Q: What chemical problem does this site pose?

A: The target, an Activator of Hsp90 ATPase homologue 1/2-like C-terminal domain-containing protein, mixes leucines, methionines and tryptophans with acidic residues. A binder must cover the greasy surface without stranding charges away from water. The structures and binding effects discussed here are all computed, not measured.

Q: The target sequence is: MLAAASATRDTIELMESMTELVIARQFSAPKTAVWAAFVEPEIIAQWWGPQGWSVNEESVVFEAKVGGRHELEMVQIENPEAMVPLKAVITSFDEYECLVSADGPHEMTLDLVIETRIEFKEFAGQTMLTLTQGPLPYEVVDSSTKAWHSALGKLEALLSEYF

The starting binder, a nanobody, is: EVQLVESGGGLVQPGRSLTLSCAASGFTSSTNIMGWYRQAPGKQRELVALIYNGRPLYADSVKGRFTISRDNAKNSIYLQMNSLRPEDTALYYCAKIELSKFPGMLLAKFYWGQGTQVTVSS

A model of the two together, with the target as the first chain:
Amino acid sequence: MLAAASATRDTIELMESMTELVIARQFSAPKTAVWAAFVEPEIIAQWWGPQGWSVNEESVVFEAKVGGRHELEMVQIENPEAMVPLKAVITSFDEYECLVSADGPHEMTLDLVIETRIEFKEFAGQTMLTLTQGPLPYEVVDSSTKAWHSALGKLEALLSEYF
Amino acid sequence: EVQLVESGGGLVQPGRSLTLSCAASGFTSSTNIMGWYRQAPGKQRELVALIYNGRPLYADSVKGRFTISRDNAKNSIYLQMNSLRPEDTALYYCAKIELSKFPGMLLAKFYWGQGTQVTVSS
């Protein structure tokens, strides 16, 4: 169920034709390190975005609180004119446990609010990350899932330098 | 090569009806989101209606008065506008929305027509 306080009947009916992606991925790193990669701008800038994309480090804003800004600009390495901005607001912040950001409503989100929820659990010095994003049109779920795994692969490589 | 051609605009009296049409061509994507936006003088472009998988979304200001429909075979959409009001006066744009396979993020790319003018006045 999406945030009903911001949804109209027409928006709820449209969301019924959409779905959420879900990703579960394990990292050989402690939870504090994986968390830091999602909340520290200088670390976010090193991995956010799939292969072939980079982040303008000076564009990264992460205000670690509910209502805080979660923003960055991704640019395509082989075509720097191709830039995609994220301008989201943090709607849940539970240090080391859960982060939720909301993007929209605006034109690029089809006037919907798109939530990304990231949950962290630690077992035996390793971290299980669960990422949920939606609502999304079902035809983009597979490609979006692959894109997240591509970006998370960059995070995995980054963390392997230290753990 | 990508074209959106709107038609059906005009000058009408309050309370009357109009039907807008939009034909899309030159697209290579299988994404099937289309809609209508409008822009009144001095205002930002705003959503009027979207249609995705046969399911419409309407702006509150037009709900119950406007109906969007789609003919997939003709790659066309229509907007039936009933009970028109002076505040509906605007340039109406057809939009086709391609969802890019942008990794890590939903990216809606908009293709716009040139617009068709609707003027509601006595």
């Amino acid at each position: 169920m999406l945030a009903a306080a911001s949804a109209t009947r027409d928006t709820i009916e449209l969301m019924e034709s959409m779905t959420e992606l879900v990703i579960a991925r394990q990292f050989s790193a402690p939870k504090t390190a994986v968390w830091a990669a999602f909340v520290e701008p200088e670390i976010i800038a090193q991995w956010w975005g799939p292969q072939g994309w980079s982040v303008n480090e000076e564009s990264v804003v992460f205000e670690a609180k509910v209502g805080g800004r979660h923003e960055l600009e991704m640019v395509q390495i082989e075509n720097p004119e191709a830039m995609v901005p994220l301008k989201a607001v943090i709607t849940s912040f539970d240090e080391y446990e859960c982060l939720v950001s909301a993007d929209g409503p605006h034109e690029m989100t089809l006037d919907l609010v798109i939530e990304t929820r990231i949950e962290f659990k630690e077992f035996a010095g390793q971290t299980m990350l669960t990422l949920t994003q939606g609502p999304l049109p079902y035809e983009v779920v597979d490609s979006s899932t692959k894109a997240w795994h591509s970006a998370l692969g960059k995070l995995e490589a980054l963390l392997s330098e230290y753990f | 090569e990508v074209q959106l051609v709107e038609s059906g605009g005009g000058l009408v009296q309050p309370g009357r009806s109009l039907t807008l049409s939009c034909a899309a061509s030159g697209f290579t994507s299988s994404t099937n989101i289309m809609g209508w936006y409008r822009q009144a003088p001095g205002k930002q472009r705003e959503l009027v209606a979207l249609i995705y998988n046969g399911r419409p979304l309407y702006a509150d200001s037009v709900k119950g008065r406007f109906t969007i429909s789609r003919d997939n075979a003709k790659n066309s959409i229509y907007l039936q506008m009933n009970s028109l009001r002076p505040e509906d006066t605007a340039l109406y744009y057809c939009a086709k929305i391609e969802l890019s396979k942008f990794p890590g993020m939903l990216l809606a790319k908009f293709y716009w027509g040139q617009g068709t003018q609707v003027t509601v006045s006595s």

Numbering runs sequentially along each chain, not by an antibody scheme. If the binder carried Met105Gly, would binding get stronger?

A: No, predicted binding stays about the same. Met105, in CDR3, lies against target Met74, Val84, Pro85 and Leu86. Glycine removes that side chain, suggesting it is dispensable here, though the mutant's pose is uncertain.

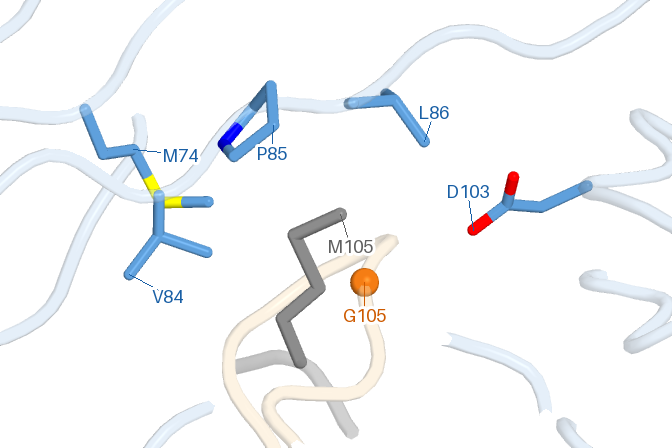
Met105Gly near target Met74, Val84 and Leu86, with the old side chain gray, the new residue orange and the target blue. The close-ups each come from a single predicted structure, whose polar contacts are dashed; the description keeps to bonds found in a majority of the models.

Q: Can I order Leu57Asn without worrying about losing binding?

A: Yes, binding is expected to hold steady. Leu57, in CDR2, touches target Asp10, Thr11 and Leu14. This partly polar patch may accept an amide, but the asparagine cannot be reliably placed.

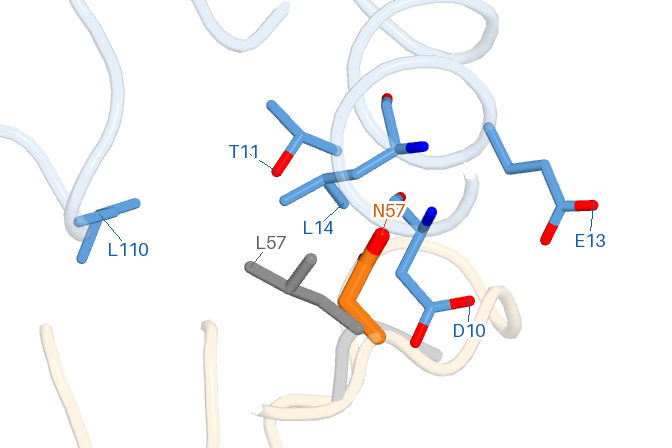
Leu57Asn laid onto the earlier pose, near target Asp10, Thr11 and Leu14.

Q: What's the effect of Arg55His/Leu99His?

A: Negative, by prediction. In CDR2, Arg55 forms a salt bridge with target Glu16 and hydrogen-bonds to Glu13's backbone; in CDR3, Leu99 meets target Pro137 and Val140. Histidine probably replaces neither charge nor greasy bulk well, but the pose is unclear and neither change is isolated.

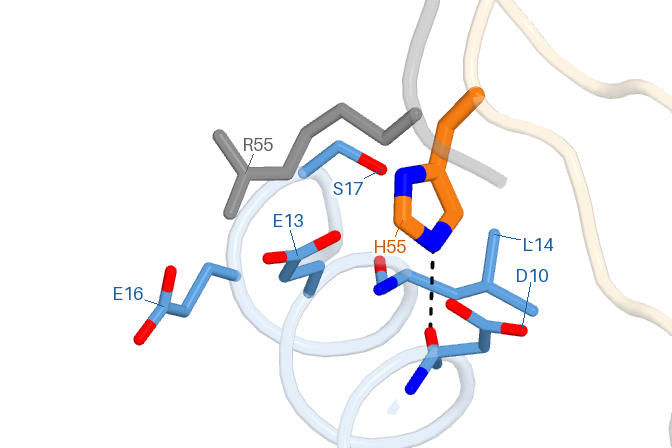
Arg55His near target Glu13 and Glu16.

Q: Is the interaction likely to be reinforced by Phe110Arg?

A: No, it is predicted to be undermined. Phe110, in CDR3, rests against target Glu107. Arginine might seem a natural partner for that acid, but no dependable pose emerges, and the ring may matter more.

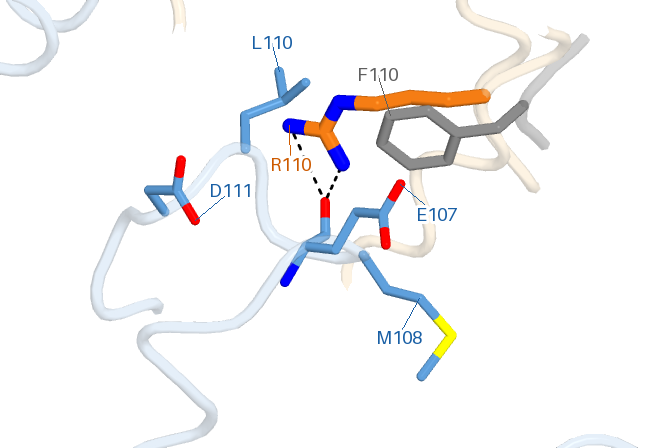
Phe110Arg near target Glu107 and Leu110.

Q: Which word describes the binding consequence of Tyr52Asp/Phe110Leu?

A: Decline, as computed. Tyr52, in CDR2, touches target Leu14, Ser17, Met18 and Pro137 and hydrogen-bonds to Glu139 and Tyr138's backbone. Aspartate could repel that glutamate, while leucine removes the ring beside target Glu107. With the pose unresolved, either could be responsible.

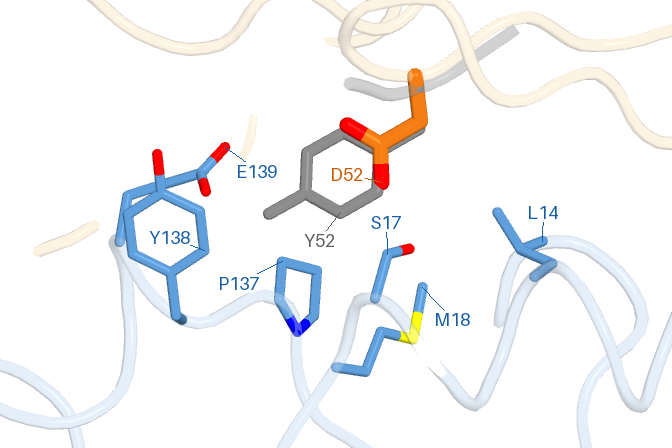
Tyr52Asp laid onto the earlier pose, near target Leu14, Tyr138 and Glu139.

Q: Would Leu106Ile/Ala108Met strengthen binding?

A: No, predicted binding weakens instead. In CDR3, Leu106 meets target Leu136 and Pro137, and Ala108 meets target Met108 and Leu110. Altered branching or extra bulk may fit poorly, though the mutant's placement is doubtful.

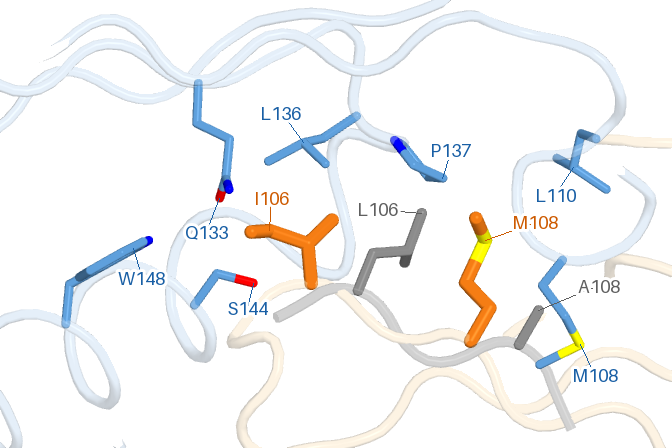
Leu106Ile/Ala108Met near target Met108, Leu110, Leu136 and Pro137.

Q: Can I order Pro56Thr without sacrificing binding?

A: Yes, predicted binding improves greatly, making this the running best. Pro56, in CDR2, has no stable target contact, and threonine only grazes target Leu14, but the binder repositions. Its Ile33 gains target Met15, and its Tyr37 reaches target Ala7 and hydrogen-bonds to Asp10. Binder Lys63 leaves both a salt bridge with target Asp10 and the like charge of Arg9, while binder Ile97 loses target Leu110. Replacing proline may free the backbone to seat better.

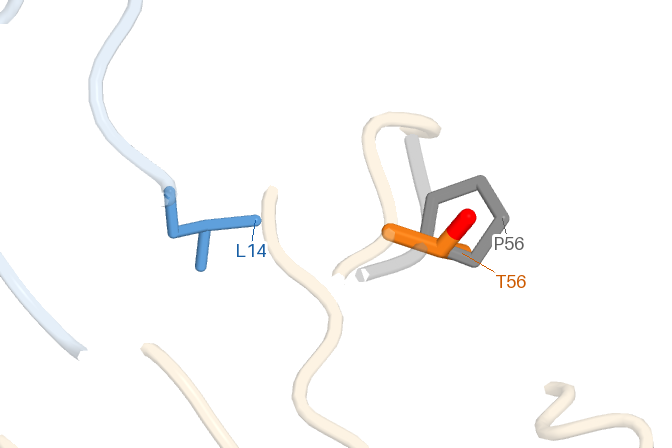
Pro56Thr near target Leu14, with the old binder laid onto the new pose.

Q: On that background, what's the effect of Met105Trp?

A: Neutral, by prediction. Methionine touches target Val84, Pro85 and Leu86; tryptophan keeps Leu86 and reaches Trp48, Met74 and Trp148, while binder Leu57 loses target Leu14. As glycine is also tolerated in the starting design, size seems unimportant here. Methionine stays.

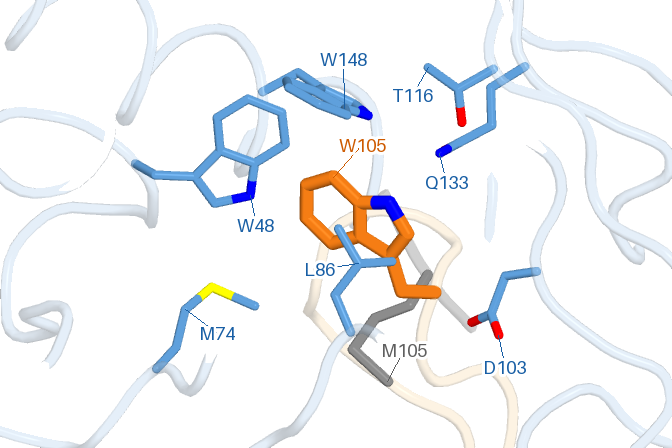
Met105Trp near target Trp48, Met74, Leu86 and Trp148.

Q: Is Leu57Phe/Phe110Trp likely to reinforce the interaction?

A: No, the modelled interaction is severely undermined. Binder position 57 keeps target Asp10 but loses Glu13 and Leu14; position 110 keeps target Glu107 and Leu110 but loses Ala7 and Thr8. Binder Tyr37 also loses its hydrogen bond. One or both larger residues may push that target helix away.

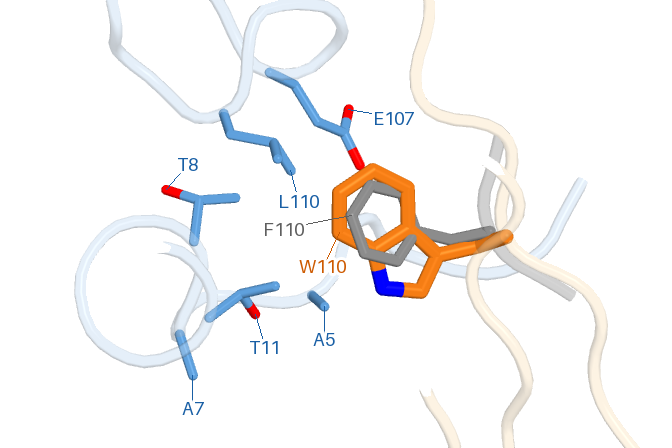
Phe110Trp near target Ala7, Thr8, Glu107 and Leu110.

Q: What follows from Lys101Ala/Phe102Asn?

A: Improvement, as computed, and both CDR3 changes join Pro56Thr in the running best. Lys101 touches target Val140, Ser143 and Ser144; alanine keeps only Val140. Phe102 touches target Pro50, Trp53, Met74 and Val84; asparagine keeps only Met74. Meanwhile binder Leu99 trades target Val140 for Thr11, Leu110 and Pro137. Smaller residues may let the loop settle, though neither change can be credited alone.

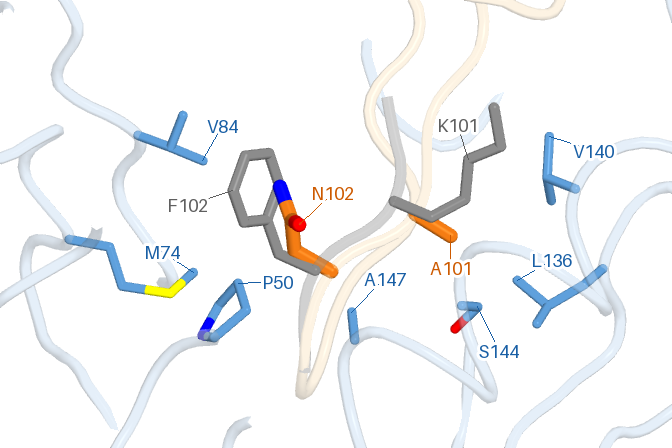
Lys101Ala/Phe102Asn near target Pro50, Met74, Val84 and Val140.

Q: If this binder carried Pro103Glu, would it bind more strongly?

A: No, it is expected to bind more weakly. Pro103, in CDR3, nestles against target Trp48, Ala147 and Trp148, with a backbone hydrogen bond to Trp48. Glutamate bonds to target Gly49's backbone instead, and binder Leu106 loses target Leu136. A charge beside the tryptophans is probably costly.

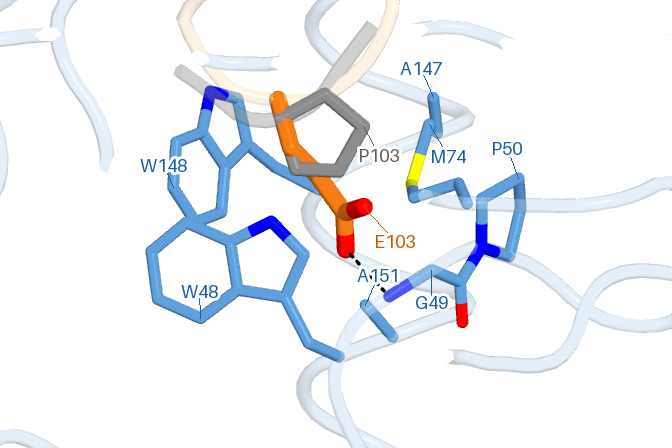
Pro103Glu near target Trp48, Gly49 and Trp148.

Q: Can I order Ile51Tyr/Ser100Arg without risking binding?

A: No, predicted binding drops sharply. Before and after, position 51 in CDR2 only brushes target Leu14, as position 100 in CDR3 does target Val140. Binder Arg55 loses its hydrogen bond to the target backbone, but the contacts hardly explain so large a drop.

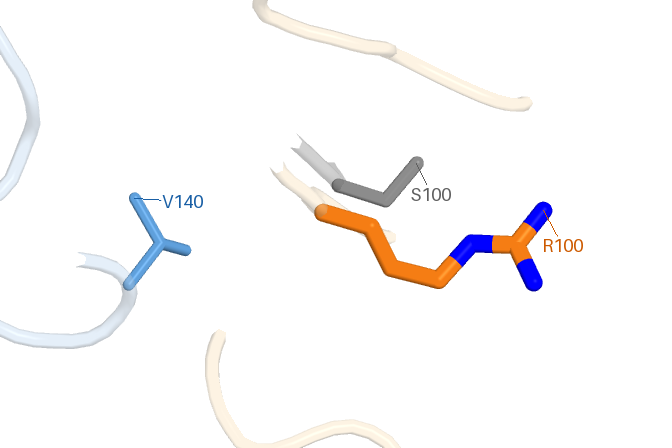
Ser100Arg near target Val140.

Q: What's the effect of Arg55Val/Gly104His?

A: Strongly negative, as modelled. Valine touches target Glu13 and Leu14 but lacks arginine's Glu16 contact and hydrogen bond to Leu14's backbone. In CDR3, Gly104 only skims the target, whereas histidine meets target Gly49, Pro50, Ala147 and Trp148 and adds hydrogen bonds. The binder shifts, its Ile33 losing target Leu14 and Met15 and its Tyr37 losing target Ala7, which may outweigh the gains.

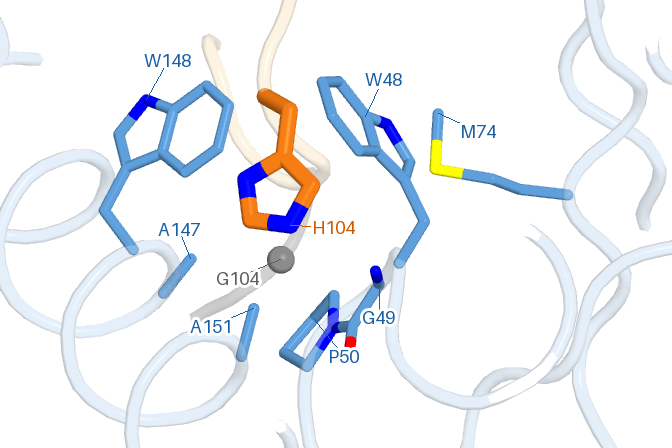
Gly104His near target Gly49, Pro50 and Trp148, with the old binder laid onto the new pose.

Q: Is the interaction likely to be reinforced by Phe110Asn?

A: No, it is predicted to be badly undermined. The ring spans target Ala7, Thr8, Glu107 and Leu110, while asparagine offers just a hydrogen bond to Glu107. Together with the arginine mutant, this suggests that polar pairing cannot replace a well-fitted ring.

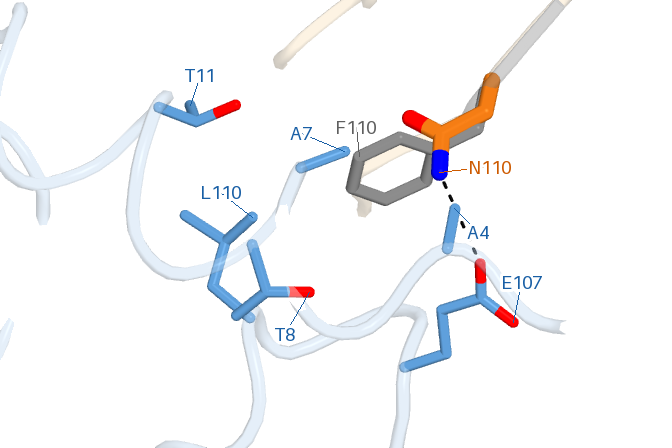
Phe110Asn near target Ala7, Thr8, Glu107 and Leu110.

Q: Which word describes Pro103Val/Ala108Gly?

A: Decline, and the predicted loss is large. Valine retains proline's contacts and adds target Gly49 and Ala151. Glycine keeps alanine's backbone hydrogen bond with target Met108 but loses its packing against Met108 and Leu110, and binder Leu106 loses target Ile114. Lost packing or a floppier CDR3 could each contribute.

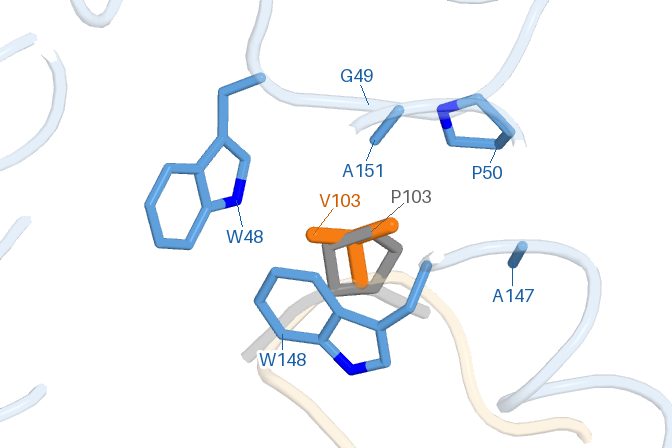
Pro103Val near target Trp48, Trp148 and Ala151.

Q: Would Arg55Tyr make binding stronger?

A: No, computed binding becomes far weaker. Tyrosine lies against target Leu14 and Ser17, giving up arginine's Glu16 contact and hydrogen bond to Leu14's backbone. The pose moves: binder Tyr52 gains a hydrogen bond to target Glu139, but binder Ile33 and Tyr37 lose packing. Arginine seems to help anchor this edge.

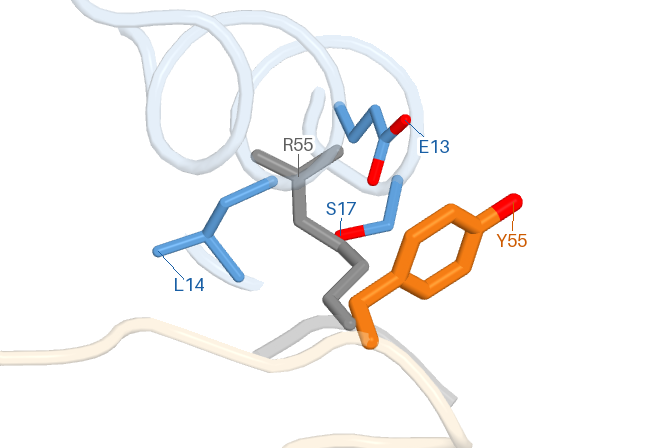
Arg55Tyr near target Glu13, Leu14 and Ser17, with the old binder laid onto the new pose.

Q: Which design is best overall?

A: Pro56Thr/Lys101Ala/Phe102Asn, with a confidently modelled interface and far better predicted binding than the start: EVQLVESGGGLVQPGRSLTLSCAASGFTSSTNIMGWYRQAPGKQRELVALIYNGRTLYADSVKGRFTISRDNAKNSIYLQMNSLRPEDTALYYCAKIELSANPGMLLAKFYWGQGTQVTVSS

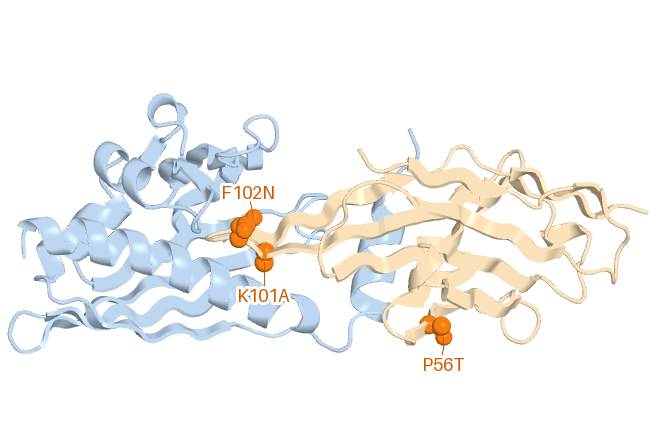
The final complex, target pale blue and binder pale orange, with side chains that differ from the start as orange spheres.

Q: What does this target want from a binder?

A: The predictions favor fitted nonpolar side chains in CDR3: Phe110 bridging target Ala7 and Leu110, Ala108 against target Met108, Leu99 and Leu106 around target Pro137, and Pro103 beside target Trp48 and Trp148. Along the target's Asp10 to Glu16 stretch, they favor the binder's long, positive Arg55, aromatic Tyr52, and the seating of Ile33 and Tyr37 that accompanies Thr56. Single changes support binder positions 55, 56, 103 and 110; the others rest on paired changes or contacts alone.

The smaller Ala101 and Asn102 are favored together, and binder position 105 appears tolerant. The predictions disfavor proline at binder position 56, an acid at 103, polar residues at 110, replacing Arg55, and gaining local contacts at the expense of the wider fit.